The target is the HicA toxin of a Corynebacterium toxin-antitoxin system.

Target sequence: MTRGFPTCSYKKIERIVRKYAGDPLRCNGSHCTYESPLNGKRFTLPKRAKDFKTHTVRKILVKDLGLSVEQAIQEVS

Starting antibody Fv, numbered sequentially along each chain: VH: EVQLVQSGAEVKKPGSSVKVSCKASGYTEPYLFIHWVRQAPGQGLEWIGEIVFQTDYIKYNQKFKDRATLTVDKSTSTAYMELSSLRSEDTAVYYCARYKLNYPGWYFDVWGQGTLVTVSS VL: DIQMTQSPSSVSASVGDRVTITCKASQSINTRLAWYQQKPGKSPKLLIYKAGNLASGVPSRFSDSGSGTDFTLTISSLQPEDFATYFCQQSYDTPWTFGGGTKVEIK

The predicted pose of the binder on its target:
């Protein structure tokens, strides 16, 4: 279900990711690696000017970061 | 106010198991992160592992992986740590602690009162 | 495993003294370090999370500095309630590891 997910800027997604994962473990150029406490996953977040599309917003917040769909929608609203 | 209340002290024989409980109350966050840390008499702190109530995600310190079991009972908001094949060097105060879920990182901001486990012959 | 080497193991000090405690990580932990205070028979209490952030209710006489591998905790003017054991803890990589502790005692 992609209903309720907006597009988002990098800045907004980074703020949400940092809220749950804290500072990145490391950055290589425009790619910073985070580790989520919710599922132990490490994932990279690429800095970019173009907004993330709705399906990418959902993937980052739900699959990578480990938020429930409901919590992820709350964070982006 | 978040509180963690642990079960009482235990005296155990070598080779047996112990199960320590940690009841959480007063939390409003969507995720509860419980870690287990022990402290032998006169010694420093040693991390055993972590569990997330809502996702059942578990990670163990490799040192304890074969002997420690972390579980939760969501209906009673209680976390459990079981340590098997006890030896005298397992004598310690066992703490549960909550990690704070906020930028910039992970920190133990609320601790249980500790549970003394004594292993003696 | 990231090893945290804490020094000194103990310090004898008087009320009003400046006390400095050091913690060294075996590899860079960026800023992922916290300091805890523990009084006899009590659970640890968080003092500082992510170098420079005081926990709620912690007096401003507590401060820290450092990044990478070298970190310090400073008590600018020691008070009677500050006689305790202090631990650093890294949250960069599992297992989460603690320094060996520094006992601050009355001279």
């Amino acid at each position: 279900m992609t209903r309720g997910f907006p597009t988002c800027s990098y800045k907004k997604i980074e703020r949400i990711v940092r809220k749950y994962a804290g500072d990145p473990l490391r950055c290589n150029g425009s790619h910073c690696t985070y580790e989520s406490p919710l599922n132990g996953k490490r994932f990279t977040l690429p800095k970019r000017a173009k907004d993330f599309k709705t399906h990418t917003v959902r993937k980052i917040l739900v699959k990578d970061l480990g938020l429930s769909v409901e919590q992820a929608i709350q964070e982006v609203s | 106010e978040v509180q963690l209340v642990q079960s009482g002290a235990e005296v155990k024989k070598p080779g047996s198991s112990v199960k320590v409980s940690c009841k959480a109350s007063g939390y409003t966050e969507p995720y509860l992160f419980i870690h287990w840390v022990r402290q032998a008499p006169g010694q420093g702190l040693e991390w055993i592992g972590e569990i997330v109530f809502q996702t059942d995600y578990i990670k163990y310190n490799q040192k304890f992986k074969d002997r420690a079991t972390l579980t939760v009972d969501k209906s009673t908001s209680t976390a459990y740590m079981e340590l098997s094949s006890l030896r005298s060097e397992d004598t310690a105060v066992y703490y549960c602690a909550r990690y704070k879920l906020n930028y910039p990182g992970w920190y133990f901001d609320v601790w249980g009162q500790g549970t003394l486990v004594t292993v003696s012959s | 495993d990231i090893q945290m080497t804490q020094s000194p193991s103990s310090v004898s000090a008087s009320v009003g003294d400046r006390v400095t405690i050091t913690c060294k990580a075996s590899q860079s932990i960026n800023t992922r370090l916290a300091w805890y205070q523990q009084k006899p028979g009590k659970s640890p209490k968080l003092l500082i999370y992510k170098a420079g952030n005081l926990a709620s209710g912690v007096p401003s006489r507590f401060s820290d500095s450092g990044s990478g591998t070298d970190f310090t905790l400073t008590i600018s003017s020691l008070q009677p309630e500050d006689f305790a054991t202090y631990f650093c803890q890294q949250s960069y990589d599992t297992p989460w590891t603690f320094g060996g502790g520094t006992k601050v005692e009355i001279k």

Nothing here was measured in a lab: both the structures and the effects of the mutations are computed predictions.

## Design 1: heavy Y99L

Heavy Tyr99, in CDR-H3, has no stable contact with the target. I'd flag Y99L as probably tighter than the start, and it becomes the working design. Leucine only grazes target Pro37, but heavy Leu101 now meets that proline and heavy Trp106 reaches target Glu35. The smaller residue may let its loop settle closer.

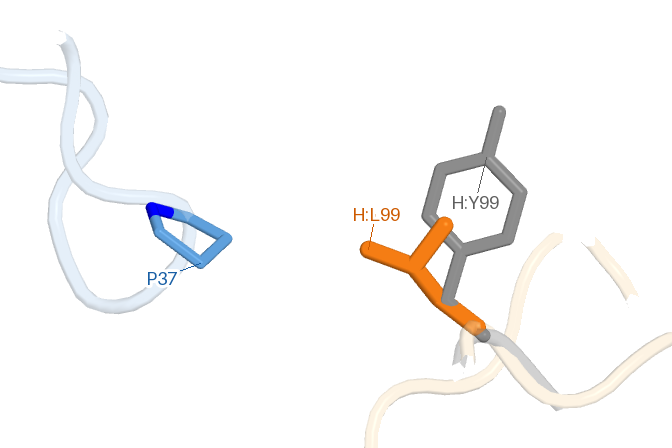
Heavy Y99L near target Pro37, with the old side chain gray, the new one orange and the target blue. Throughout, dashed lines are the polar contacts of just the one model drawn; a bond that most other predictions lack is treated as absent in the text.

## Design 2: light N30K

Light Asn30, in CDR-L1, hydrogen-bonds to the backbone of target Leu25. In the N30K variant, the predicted hold is essentially unchanged, so asparagine stays. Lysine just brushes target Leu25 and Arg26, suggesting the lost bond contributes little.

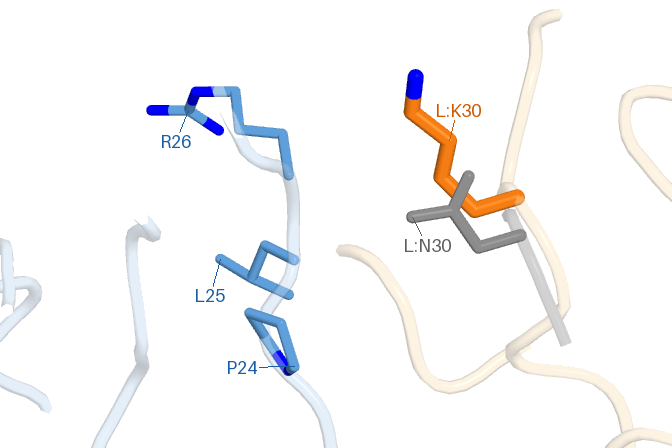
Light N30K beside target Pro24, Leu25 and Arg26.

## Design 3: heavy Y31V

Heavy Tyr31, in CDR-H1, nestles against target Tyr20, Leu38, Leu67 and Gln71 and hydrogen-bonds to the Ser68 backbone. Y31V is predicted to hurt binding. Valine keeps only target Leu38, and heavy Pro30 loses target Gln71. Valine is probably too short to span this patch.

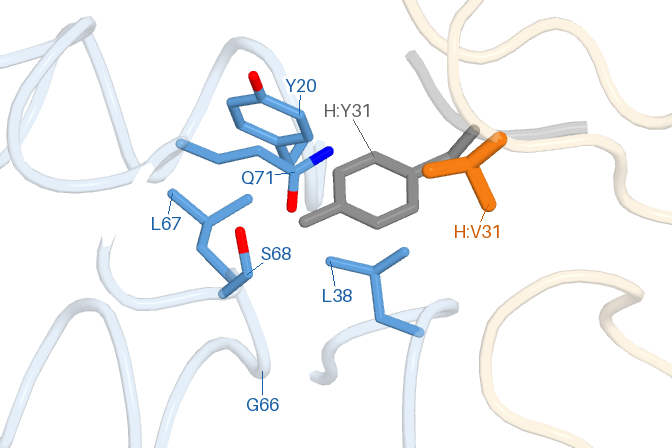
Heavy Y31V among target Tyr20, Leu38, Leu67, Ser68 and Gln71.

## Design 4: heavy T55A/light R32D

Both original residues hydrogen-bond to target backbone: heavy Thr55 (CDR-H2) at Leu38, and light Arg32 (CDR-L1) at Ala21 and Asp23. Honestly, the modelled mutant looks like a big step backward. Those bonds vanish, as does the backbone bond between heavy Pro104 and target Asp23. An aspartate near target Asp23 may be repelled, though this pair doesn't separate the mutations' costs.

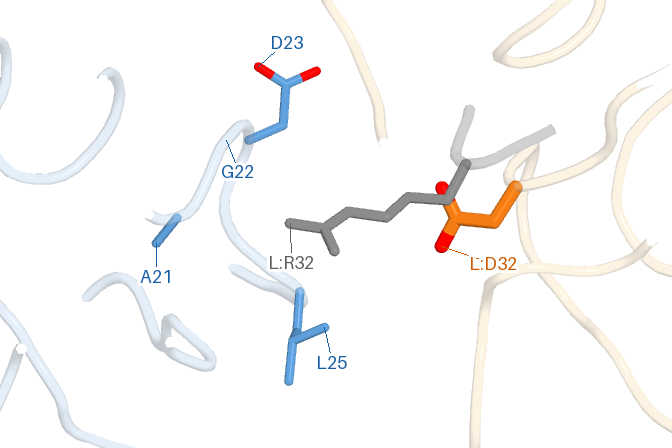
Light R32D with target Ala21, Gly22, Asp23 and Leu25.

## Design 5: light R32L

Here light Arg32, with its bonds to target Ala21 and Asp23, changes alone. Mark R32L as probably far looser than the working design. Leucine finds no lasting contact. Heavy Asn102 gains a backbone bond to target Lys19, but CDR-H3 loses contacts at target Arg18, Asp23 and Pro37. Removing arginine's hydrogen-bond donors seems damaging even without adding negative charge.

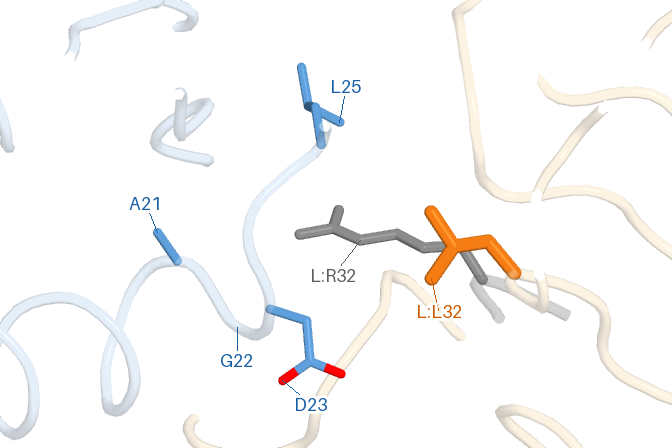
Light R32L with target Ala21, Gly22, Asp23 and Leu25.

## Design 6: heavy W106N

Heavy Trp106, in CDR-H3, lies against target Ala21, Glu35, Ser36 and Pro37 and bonds to the Ala21 backbone. With W106N, the computed hold is stronger, and the mutation is carried forward. Asparagine bonds to the backbone of target Tyr20, and light Arg32 gains contact with target Leu25, although heavy Pro30 leaves target Gln71. A smaller polar side chain may fit this stretch of backbone more comfortably.

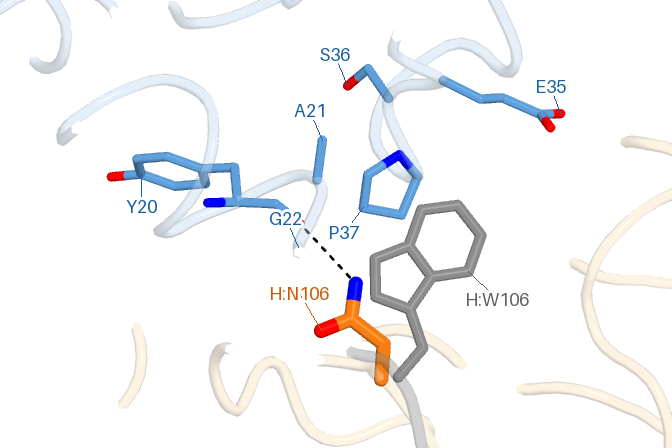
Heavy W106N with target Tyr20, Ala21, Glu35 and Pro37.

## Design 7: heavy Y31L/light Y92M

Heavy Tyr31 covers the patch around target Leu67. Light Tyr92, in CDR-L3, rests on target Leu25 and hydrogen-bonds to Arg26 and, through its own backbone, Arg42. Together, the mutations are predicted to hurt binding badly. Leucine retains target Tyr20 and Leu38, and methionine retains target Leu25, but the tyrosines' hydrogen bonds disappear. Design 3 makes heavy Y31L a plausible contributor, without clearing light Y92M.

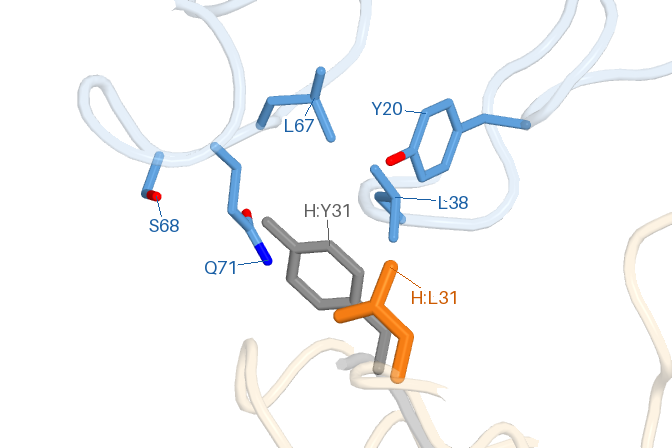
Heavy Y31L among target Tyr20, Leu38, Leu67, Ser68 and Gln71.

## Design 8: heavy V52W

Heavy Val52, in CDR-H2, lightly touches target Pro37 and Leu38. In the prediction, V52W looks like a major setback. The variant cannot be placed reliably on the target, so there are no new contacts to interpret. Tryptophan may simply be too bulky here.

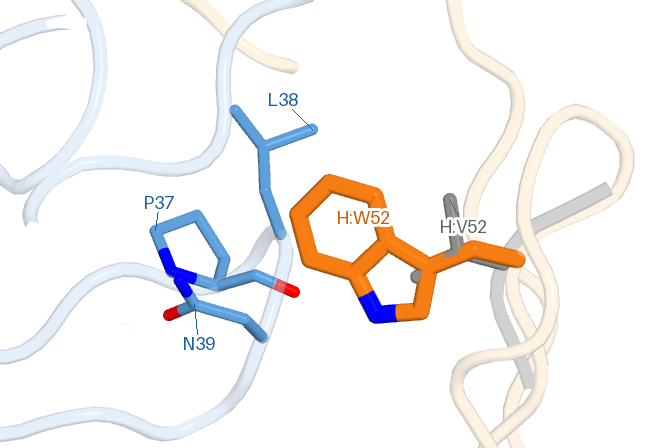
Heavy V52W laid onto the earlier design's pose, near target Pro37, Leu38 and Asn39.

## Design 9: light D93W

Light Asp93, in CDR-L3, forms a salt bridge with target Arg42. I'd call D93W probably indistinguishable from the working design, which keeps aspartate. Tryptophan leans against the same arginine, so ring packing may make up for the lost charge pair.

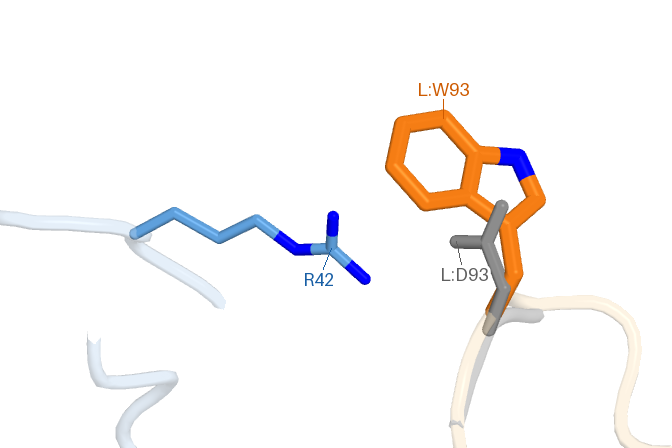
Light D93W beside target Arg42.

## Design 10: heavy Y57M

Heavy Tyr57, in CDR-H2, lies along target Leu38, Asn39 and Gly40. The Y57M variant has a weaker predicted hold. Methionine keeps only target Asn39, and new contacts from heavy Lys59 to target Glu35 and Gly40 don't compensate. A flat ring likely covers this loop better than a flexible chain.

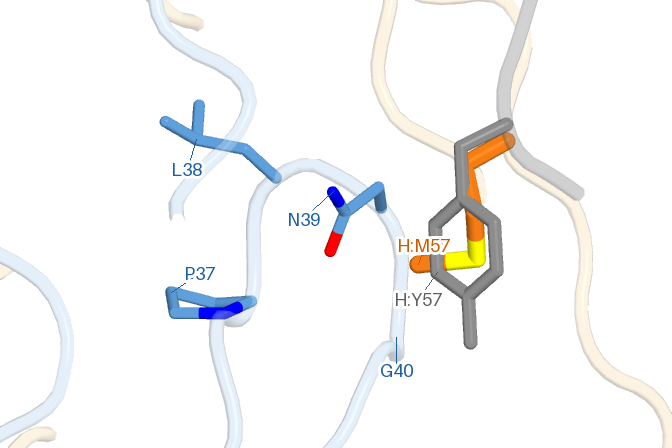
Heavy Y57M along target Pro37, Leu38, Asn39 and Gly40.

## Design 11: light Y92R

Let's talk about light Tyr92 alone, which contacts target Leu25, Arg26 and Arg42. Y92R is expected to hurt binding. Arginine still reaches target Leu25 but brings positive charge near both target arginines, making repulsion a likely cause. Light Asn30 also loses its bond to the target.

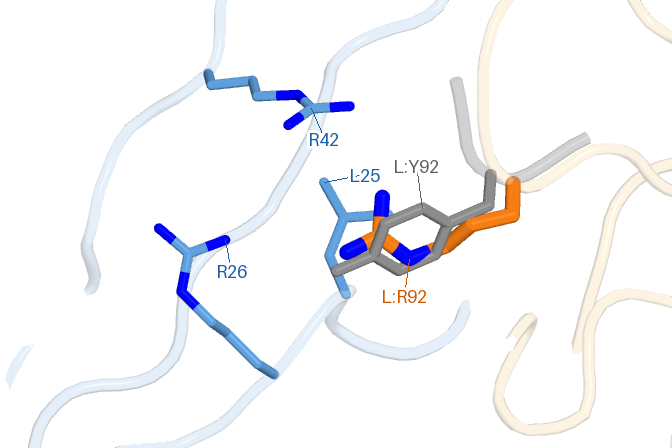
Light Y92R with target Leu25, Arg26 and Arg42.

## Design 12: light Y92D

This time aspartate replaces the ring that sits on target Leu25 and bonds to Arg26. Frankly, the mutant looks like a large computed loss. Despite the nearby target arginines, aspartate makes no persistent contact, and heavy Pro104, heavy Asn106 and light Asn30 lose hydrogen bonds. Covering target Leu25 apparently matters more than complementary charge.

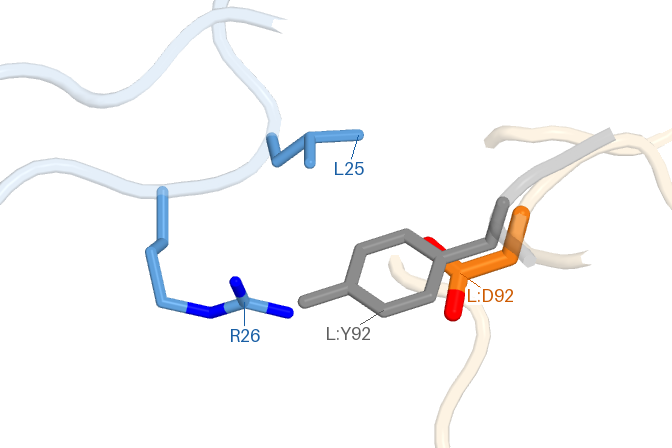
Light Y92D with target Leu25 and Arg26.

## Design 13: heavy G105N/light Y92E

Heavy Gly105, in CDR-H3, skims target Gly22, while light Tyr92 engages target Leu25, Arg26 and Arg42. Flag this pair as probably much looser than the working design. Neither replacement holds a target contact, and light Arg32 loses its bond to target Ala21. Glutamate may share aspartate's problem, but losing glycine's flexibility could also contribute.

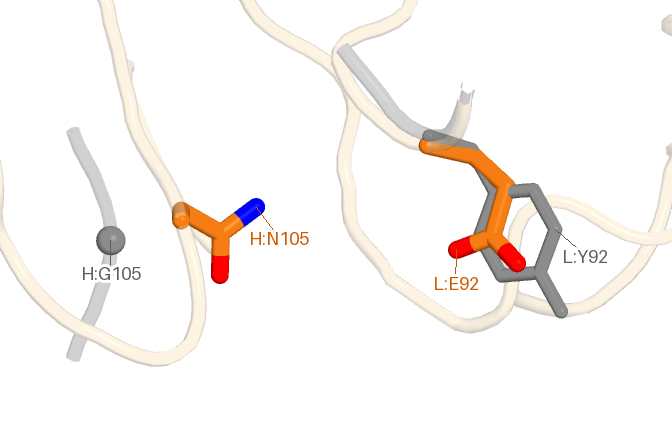
Light Y92E/heavy G105N, with the old binder laid onto the new pose and no target residue close enough to draw.

## Design 14: heavy P104S/light T94K

Heavy Pro104, in CDR-H3, bonds backbone to backbone with target Asp23, while light Thr94, in CDR-L3, has no regular target partner. In this variant the modelled hold is stronger, and both mutations join the working design. Serine preserves the backbone bond, lysine forms a salt bridge with target Glu35, and heavy Tyr103 gains contacts with target Arg15, Arg18 and Lys19. The new charge pair, a more pliable loop or both could be responsible.

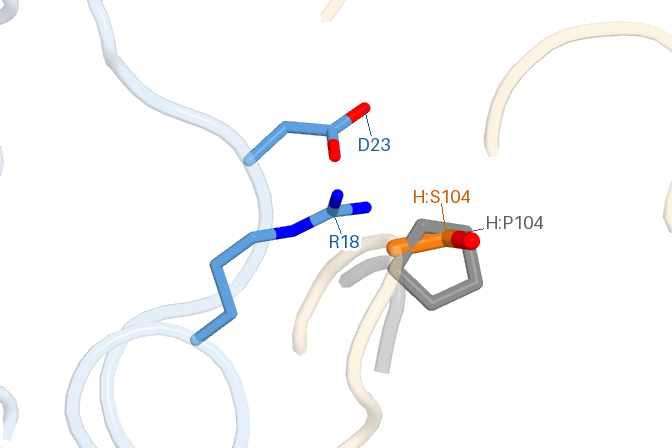
Heavy P104S near target Arg18 and Asp23.

## Design 15: heavy N106H

Heavy Asn106 hydrogen-bonds to the backbone of target Tyr20. N106H makes no appreciable difference to predicted binding, so asparagine remains. Histidine keeps that bond, adds one to target Ala21, and touches target Ala21 and Pro37. The contacts don't explain why these extras bring no gain.

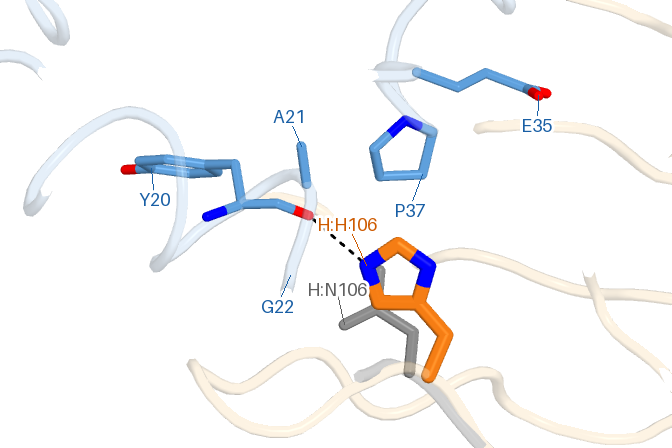
Heavy N106H with target Tyr20, Ala21, Glu35 and Pro37.

## Design 16: light Y92L

Light Tyr92 still covers target Leu25 and bonds to Arg26 and Arg42. Honestly, Y92L looks like a wash in the prediction, and tyrosine stays. Leucine keeps the contact with target Leu25 and the backbone bond to Arg42, suggesting that the bond to target Arg26 is dispensable.

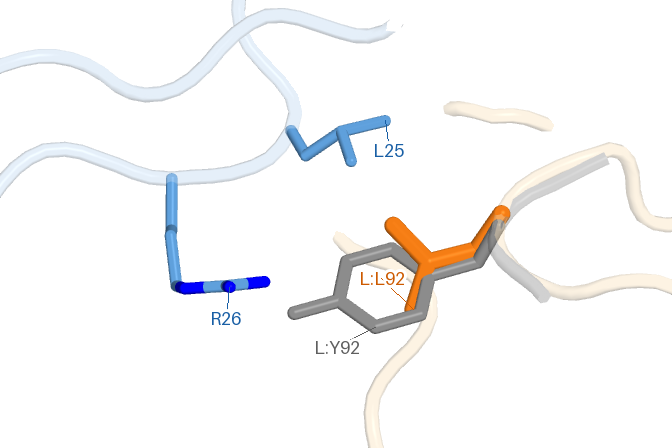
Light Y92L with target Leu25 and Arg26.

## What the predictions favor

The best design carries heavy Y99L/P104S/W106N and light T94K, and is predicted to bind far better than the start.

Final sequence: VH: EVQLVQSGAEVKKPGSSVKVSCKASGYTEPYLFIHWVRQAPGQGLEWIGEIVFQTDYIKYNQKFKDRATLTVDKSTSTAYMELSSLRSEDTAVYYCARLKLNYSGNYFDVWGQGTLVTVSS VL: DIQMTQSPSSVSASVGDRVTITCKASQSINTRLAWYQQKPGKSPKLLIYKAGNLASGVPSRFSDSGSGTDFTLTISSLQPEDFATYFCQQSYDKPWTFGGGTKVEIK

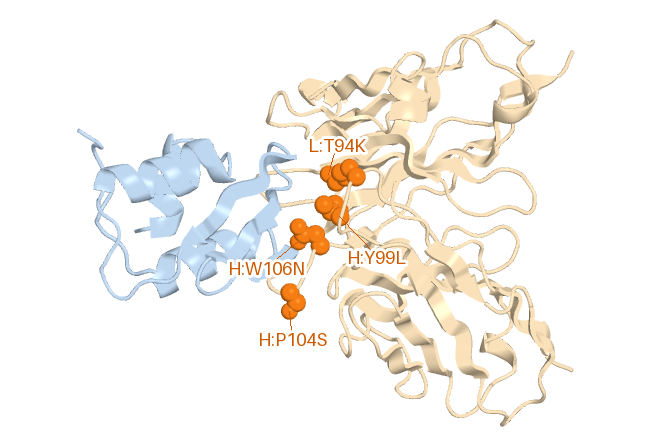
The final complex, with the target pale blue, the binder pale orange and side chains that differ from the start as orange spheres.

The predictions favor hydrogen bonds to the target backbone from Tyr20 to Asp23, supplied by light Arg32, the backbone at heavy 104, and asparagine or histidine at heavy 106. Around target Leu38, they prefer tyrosines at heavy 31 and 57. Light 92 needs a hydrophobic surface for target Leu25, which tyrosine or leucine provides. Leucine is preferred to tyrosine at heavy 99, and light Lys94 facing target Glu35 is favored together with heavy Ser104. Light 30 and 93 appear more forgiving.

The predictions argue against either charge at light 92, replacing light Arg32, removing the rings at heavy 31 or 57, and tryptophan at heavy 52 or 106.